Engineer: What is the target, and where does the binder sit on it?

Analyst: It is a bacterial F420-dependent oxidoreductase of the PPOX class, in the TIGR03668 family. The binder, a nanobody, covers a patch where a short helix and its flanking loops lie beside a strand. All structures and binding changes here are computed predictions, and none has been measured.

Engineer: The target sequence is: MNQIDSDIIRYISRKRIAHFATCDSNGIPTVIPICFVYHNGIVYSPIDKKPKKISPTKLKRVKNIMENPFVSLVIDEYNDNWNRLSYVIIQGSASLIDHGQEYESALGMLCEKYEQYSKMKLNDLGLPVIKIVSNKIITWGNFD

The starting nanobody, numbered sequentially along its chain, is: EVQLVESGGGLVQAGGSLRLSCVASGITGDLNQMAWYRQPPGNERDWVATIAGDLTLYADSVKGRFTVSRDNAKNTLYLQMNSLEPEDTATYYCWDNYRPIWGQGTLVTVSS

Predicted starting complex, target first:
Amino acid sequence: MNQIDSDIIRYISRKRIAHFATCDSNGIPTVIPICFVYHNGIVYSPIDKKPKKISPTKLKRVKNIMENPFVSLVIDEYNDNWNRLSYVIIQGSASLIDHGQEYESALGMLCEKYEQYSKMKLNDLGLPVIKIVSNKIITWGNFD
Amino acid sequence: EVQLVESGGGLVQAGGSLRLSCVASGITGDLNQMAWYRQPPGNERDWVATIAGDLTLYADSVKGRFTVSRDNAKNTLYLQMNSLEPEDTATYYCWDNYRPIWGQGTLVTVSS
């Protein structure tokens, strides 16, 4: 079922860190925290380092996505009262975008959600944005 | 509906060259990220090369011998394969990461 409850969308949208899993072509995984925005079934996450002399393909998550597009991420909340635990897993395909209206809109949304990206002028760095198209969302827990 | 159709495979002697093509039909606009994979007989599908915007990346086993490129006006992805070795024998698949979708594959056989 690809429908997403409005409570789940609110949960995803208000959370500020997701744990993003990628694998290389040999299946060796990497998991890192990312900042992100969620819009219409798509997660966007920036490349926020500025390696002037280094290609974006030197970043492990970029290399991984180019070798193996299938990715997963989790957004969760821990509570010592285990009846209040929750998580959302988003599974999908990742790609890099680096121009066009979608790219500019993604940068705009990132700068709106994270003041720190606006201050570093993320939209002027000329770096790709990671685009994750969701094809499966797994939820568990209480999302009130 | 988007379809990917590979062509250009065949039988070639070691040291030879082939150029594979992958025509994407039903697509409007530029292709963002596309890749080539290959499946040797009796083995799993292995990644070969990816092109994303200005970026290209190659598997170590083909670096320096294979070149991925594309013609956005023709919605076509290419793989130029030089200095072919028997280990390059495989069915080669085109992959459109954005949809996602696989092509049906084209067989390359490299004889000694």
């Amino acid at each position: 079922m690809n429908q997403i409850d409005s409570d789940i969308i609110r949960y995803i949208s208000r959370k500020r860190i997701a744990h993003f899993a990628t694998c290389d072509s040999n299946g060796i995984p990497t998991v890192i925290p990312i900042c992100f925005v969620y819009h219409n079934g798509i997660v966007y996450s920036p490349i926020d380092k500025k390696p002037k002399k280094i290609s974006p393909t030197k970043l492990k998550r970029v290399k991984n996505i180019m070798e193996n597009p299938f990715v997963s991420l989790v957004i969760d909340e821990y509570n010592d009262n285990w009846n209040r635990l929750s998580y959302v897993i988003i599974q999908g395909s990742a790609s890099l975008i680096d121009h066009g209206q979608e790219y500019e809109s993604a940068l705009g949304m990132l700068c709106e959600k994270y003041e720190q990206y606006s201050k570093m002028k993320l939209n002027d760095l000329g770096l790709p944005v990671i685009k994750i198209v969701s094809n499966k969302i797994i939820t568990w827990g209480n999302f009130d | 509906e988007v379809q990917l159709v590979e062509s250009g495979g065949g039988l070639v002697q070691a040291g030879g060259s082939l150029r594979l093509s992958c025509v994407a039909s039903g697509i409007t606009g530029d292709l963002n990220q596309m890749a080539w994979y290959r499946q040797p007989p009796g083995n799993e599908r292995d990644w070969v090369a990816t092109i994303a915007g200005d970026l290209t990346l190659y598997a170590d086993s083909v670096k320096g011998r294979f070149t991925v490129s594309r013609d956005n006006a023709k919605n076509t992805l290419y793989l130029q394969m030089n200095s072919l070795e028997p280990e390059d024998t495989a069915t080669y698949y085109c992959w459109d990461n954005y949809r996602p979708i696989w092509g049906q594959g084209t067989l390359v056989t490299v004889s000694s």

How do they meet?

Analyst: Largely through the target's backbone. The binder's Q33, Y37, W47 and T50 hydrogen-bond to it at I65, M66, E67 and L96. Binder L55 and L57 rest against target M66, while CDR3 reaches target P69, A94 and K131.

Engineer: Round one is Q33→I, in CDR1. What happens?

Analyst: Predicted binding is reduced, and the variant's placement is uncertain. Q33 lies against target S95 and hydrogen-bonds to the backbone of I65 and L96. Isoleucine has no polar group, so it probably leaves those backbone atoms without a partner.

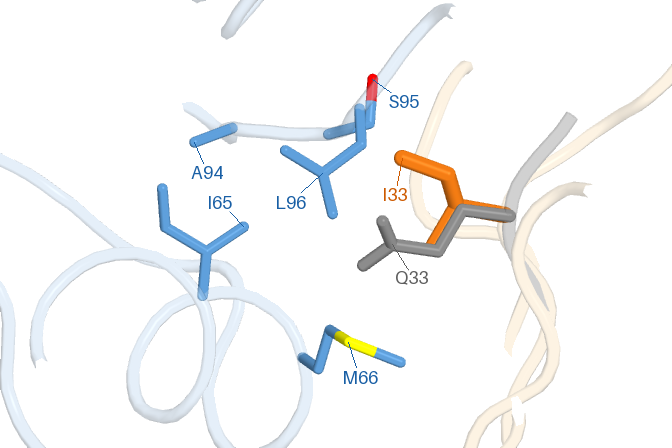
Q33→I laid onto the parent's pose near target I65, S95 and L96, with the old side chain gray, the new one orange and target residues blue. The close-ups each come from a single predicted structure, whose polar contacts are dashed; some don't hold up in repeat predictions, and the text doesn't count them.

Engineer: What about G53→F, in CDR2?

Analyst: Predicted binding is essentially unchanged. Glycine only grazes target D98, whereas phenylalanine presses against L96 and D98. Binder Q33, A52 and Y98 pick up packing too, but L55 loses target P56 and M66, and L57 loses K63. The gains and losses may cancel. The starting design remains the parent sequence, the one each substitution is made on and compared with.

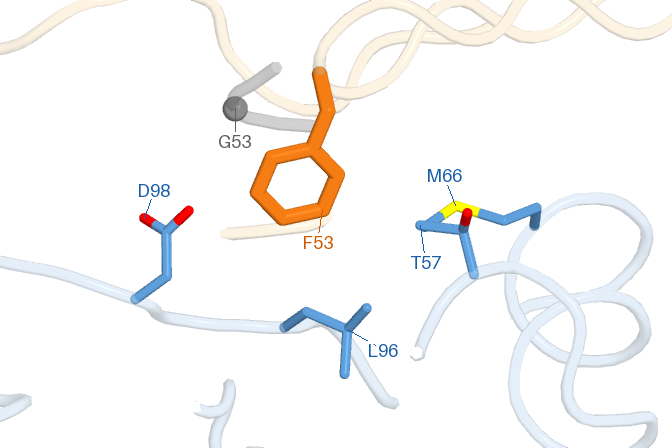
G53→F with target T57, M66, L96 and D98.

Engineer: And P100→D, in CDR3?

Analyst: It comes out behind in the prediction, with no reliable pose. P100 has no consistent contact with the target, so contacts don't explain this. Proline restricts the backbone and may help shape the loop.

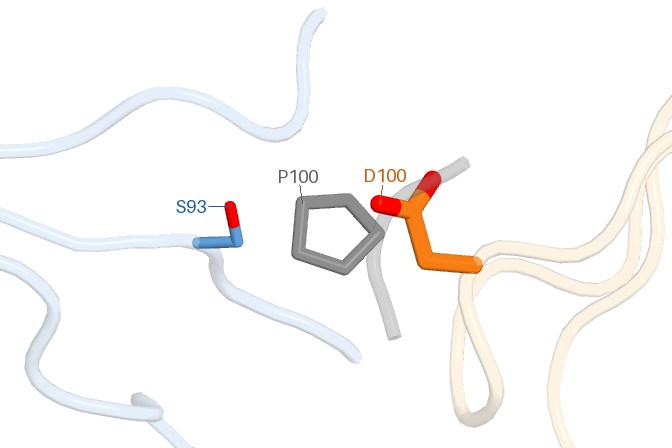
P100→D beside target S93.

Engineer: How does L57→G fare, in CDR2?

Analyst: The modelled interface deteriorates, and the docking becomes doubtful. Leucine nestles against target K63, M66 and E67. Even charged residues like lysine and glutamate have hydrocarbon stems to pack against, and glycine has no side chain to cover them.

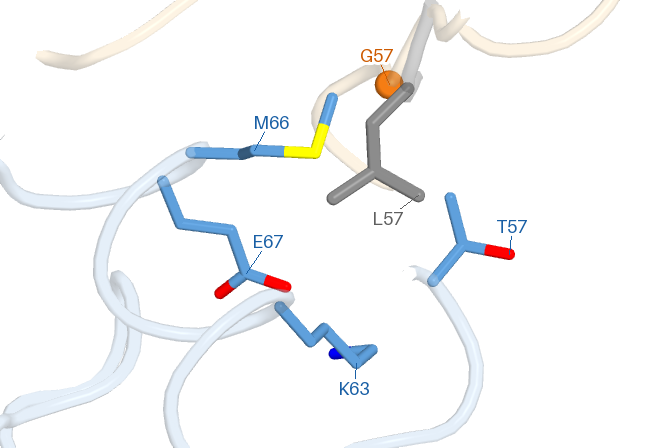
L57→G with target K63, M66 and E67.

Engineer: Round five is Q33→F. What is the result?

Analyst: Predicted binding is weaker, and the model cannot settle on a pose. Like isoleucine, the ring cannot replace glutamine's hydrogen bonds to target I65 and L96. Extra hydrophobic surface appears to be a poor exchange for them.

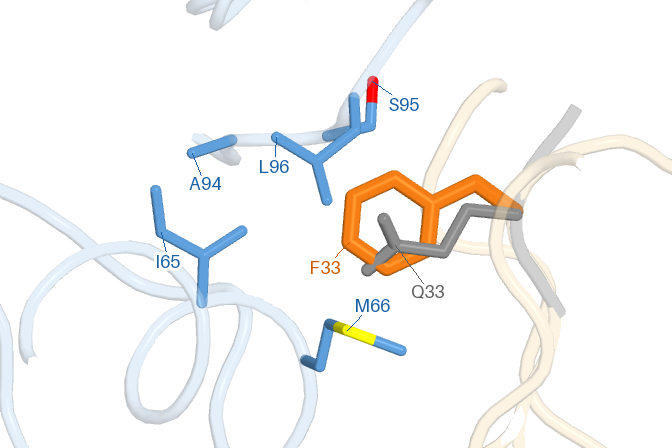
Q33→F laid onto the parent's pose near target I65, S95 and L96.

Engineer: What does T50→I do, in CDR2?

Analyst: It is expected to hurt, and the binding geometry is left unclear. Threonine both touches target M66 and hydrogen-bonds to its backbone. Isoleucine keeps the branched shape but is larger and lacks the hydroxyl, so the lost bond or crowding could be responsible.

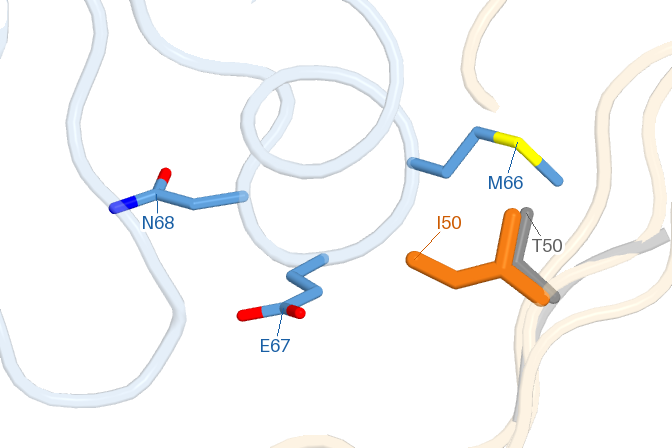
T50→I laid onto the parent's pose beside target M66, E67 and N68.

Engineer: What about L57→M?

Analyst: Predicted binding is reduced, without a dependable pose. Methionine is hydrophobic and about leucine's size, but unbranched and more flexible. That suggests the fit against target K63, M66 and E67 depends on shape as well as greasiness.

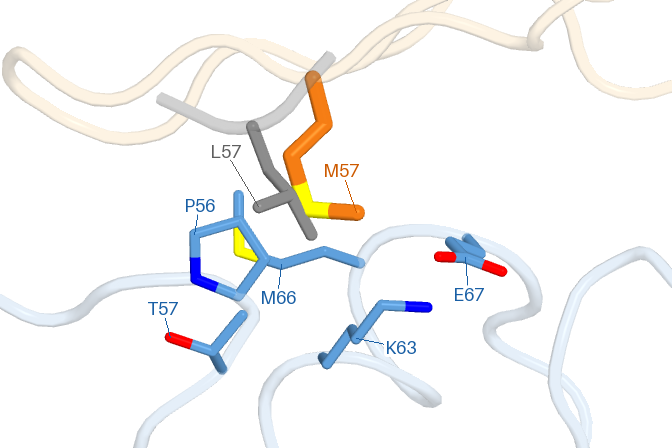
L57→M with target P56, K63, M66 and E67.

Engineer: And L57→Q?

Analyst: This variant falls behind in the prediction, and its position on the target is uncertain. An amide could in principle pair with target K63 or E67, but it probably covers M66 less well than leucine's branched hydrocarbon tip.

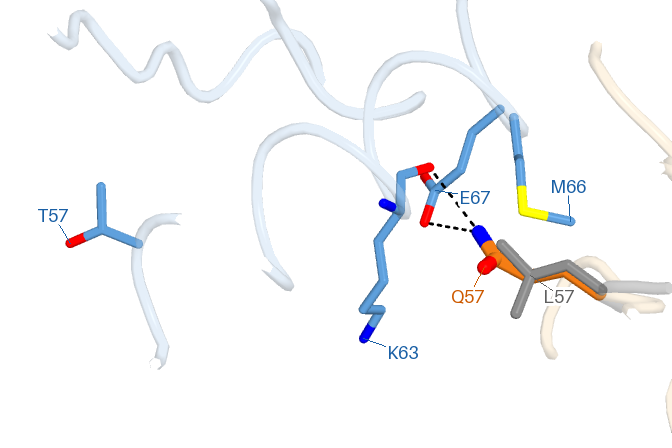
L57→Q with target K63, M66 and E67.

Engineer: Round nine is D54→R, in CDR2. How does it compare?

Analyst: Predicted binding is improved. Both aspartate and arginine only brush target D98, so no new contact accounts for it. Electrostatics is a plausible reason, since a negative charge near that acidic residue becomes a positive one, though no salt bridge appears. The R54 variant becomes the parent sequence.

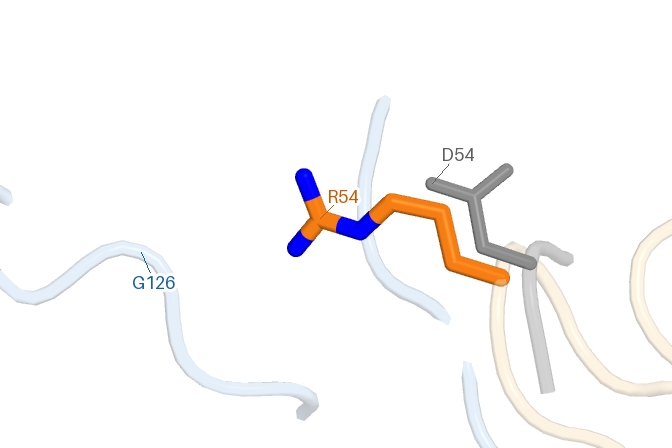
D54→R with target G126.

Engineer: On that parent, what does Q33→N do?

Analyst: The modelled interface deteriorates. Here Q33 contacts target S95 and hydrogen-bonds to the backbone of L96. Asparagine keeps the S95 contact but loses the bond. It carries the same amide on a side chain one carbon shorter, so taken with isoleucine and phenylalanine, the position seems to need both polarity and reach.

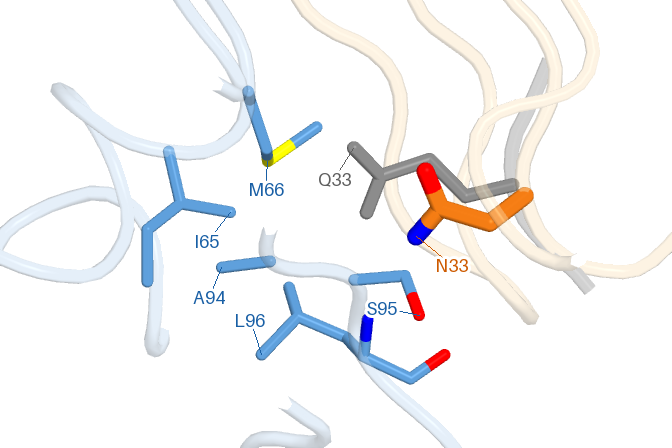
Q33→N with target I65, S95 and L96.

Engineer: What happens with G53→P?

Analyst: Predicted binding is much weaker, and no trustworthy pose emerges. Glycine's glancing contact with target D98 offers little explanation. Proline sharply limits backbone angles and removes a backbone NH, which could distort the CDR2 turn.

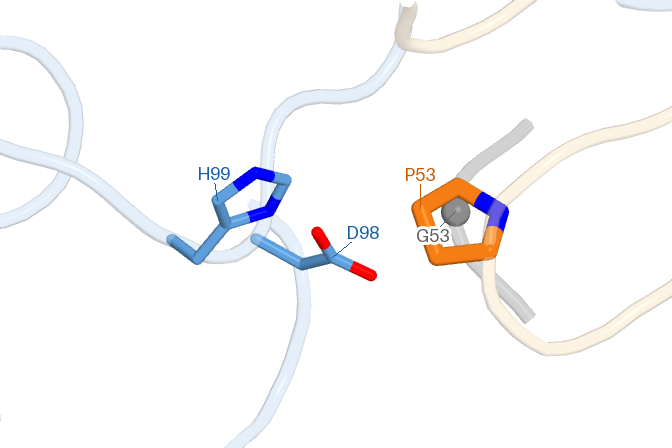
G53→P beside target D98 and H99.

Engineer: And with L57→Y?

Analyst: It is expected to hurt badly, with the complex poorly defined. In this parent, leucine sits against target K63 and M66, where a long, flat ring may not fit. Smaller, more flexible, more polar and larger side chains all trail leucine, which points to a closely matched shape.

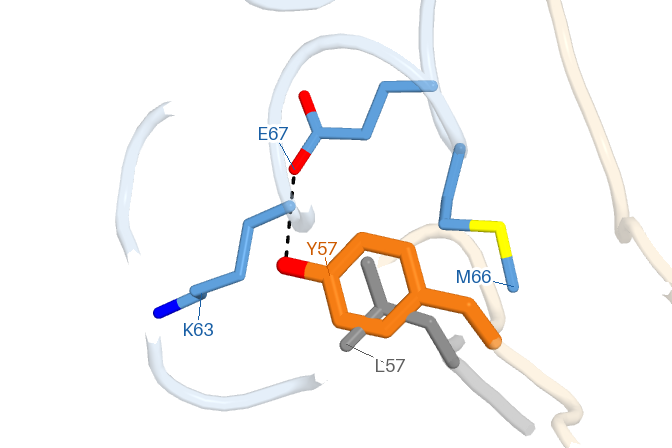
L57→Y with target K63, M66 and E67.

Engineer: Round thirteen is P100→A. What does it give?

Analyst: It comes out behind in the prediction, and the pose is unreliable. P100 now just skims target S93, which hardly explains the loss. Since neutral alanine and charged aspartate both do worse, the likelier cause is losing proline's hold on the shape of CDR3.

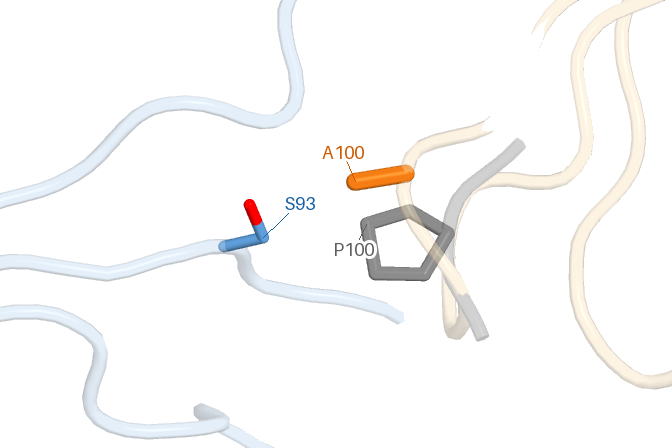
P100→A beside target S93.

Engineer: What about G53→Q?

Analyst: Predicted binding is sharply reduced, and the model is unsure where the nanobody sits. The faint contact between glycine and target D98 doesn't explain it, nor does size alone, since phenylalanine is tolerated. Its packing against L96 may offset a cost of replacing glycine that glutamine and proline cannot. Phenylalanine is tested on the earlier parent, though, so the comparison is imperfect.

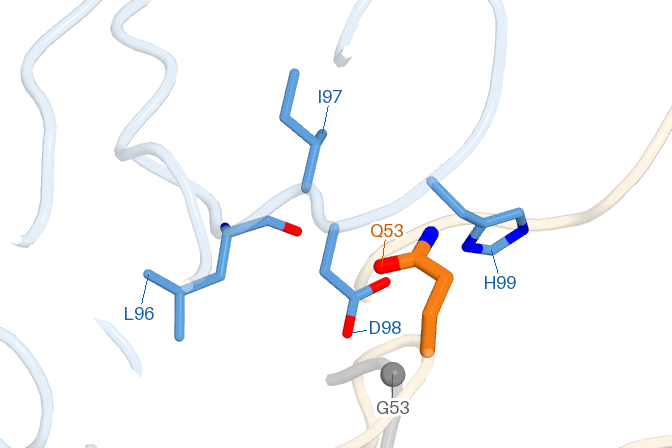
G53→Q with target L96, I97, D98 and H99.

Engineer: How does N97→G fare, in CDR3?

Analyst: The modelled interface improves greatly. Asparagine hydrogen-bonds to the backbone of target A94 and lies against S95, while glycine makes only light contact with S95 and K131. The gains appear in CDR1: binder D30 now packs against target H99 and G100, and N32 hydrogen-bonds to the backbone of D98. Removing the side chain may make room, or free CDR3, so that CDR1 settles closer. A residue can make a hydrogen bond and still hold back the wider fit. G97 joins R54 in the parent sequence.

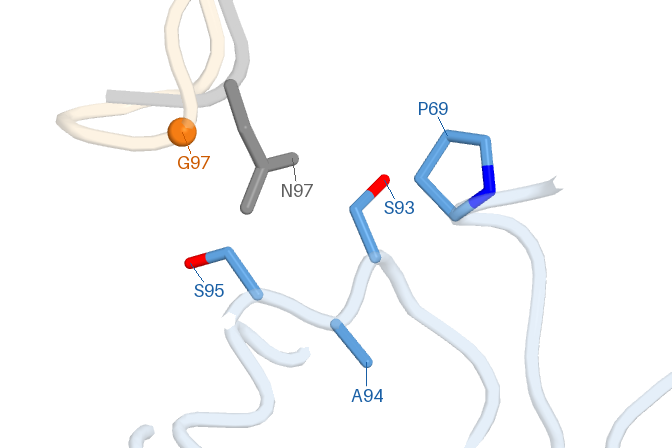
N97→G with target P69, S93, A94 and S95.

Engineer: And N32→E, in CDR1?

Analyst: Predicted binding is far weaker. N32 rests on target I97 and hydrogen-bonds to H99 and the backbone of D98. Glutamate loses those interactions and puts a negative charge close to D98, probably causing repulsion. Binder D30 also loses target H99 and G100, and Q33 loses its bond to I65. Binder Y98 gains a hydrogen bond to target E102 and packing with K131, apparently too little to compensate. The parent keeps N32.

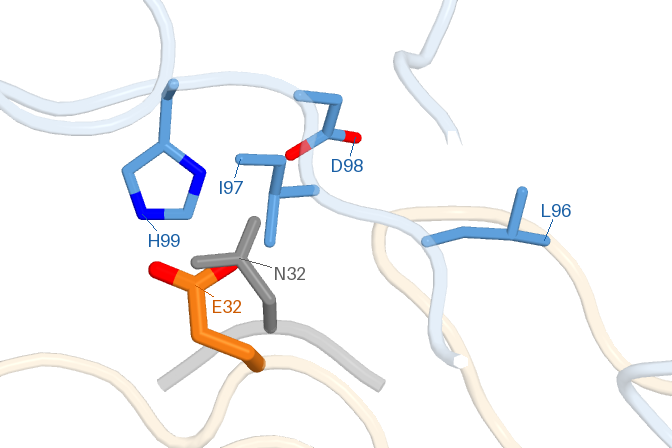
N32→E with target L96, I97, D98 and H99.

Engineer: Which design is best overall?

Analyst: The one carrying D54→R and N97→G. Its predicted binding is much stronger than the starting design's, and its interface is modelled with confidence.

Its sequence is: EVQLVESGGGLVQAGGSLRLSCVASGITGDLNQMAWYRQPPGNERDWVATIAGRLTLYADSVKGRFTVSRDNAKNTLYLQMNSLEPEDTATYYCWDGYRPIWGQGTLVTVSS

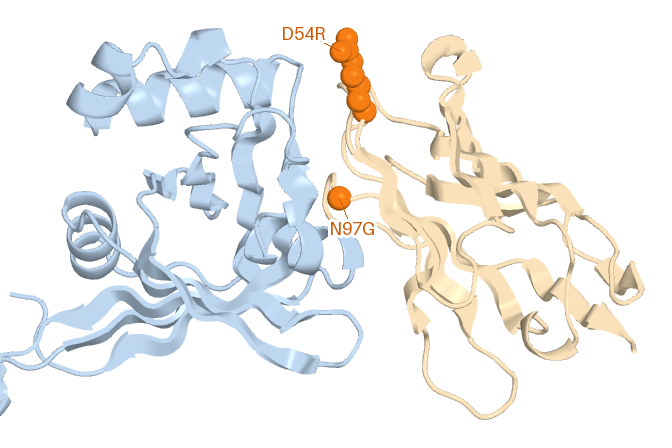
The final complex, with the target pale blue, the binder pale orange and the side chains that differ from the start as orange spheres.

Engineer: So what does this target want from a binder?

Analyst: The predictions favor polar groups that reach its exposed backbone, supported by closely fitted packing. On the binder, that means glutamine at 33 for target I65 and L96, threonine at 50 for M66, and leucine at 57 against K63, M66 and E67. Asparagine at 32 suits the target's I97 to H99 stretch, alongside D30 and L31. Binder Y37, W47, A52, L55, W95 and Y98 also carry the modelled interface, though no substitution tests them.

For the loops, the predictions favor glycine at 97, proline at 100, arginine over aspartate at 54, and glycine at 53, where phenylalanine is about neutral on the starting design. They argue against acidic side chains at 32 or 54 near target D98, hydrophobic replacements at 33 or 50, a shorter amide at 33, reshaping L57, and proline or glutamine at 53.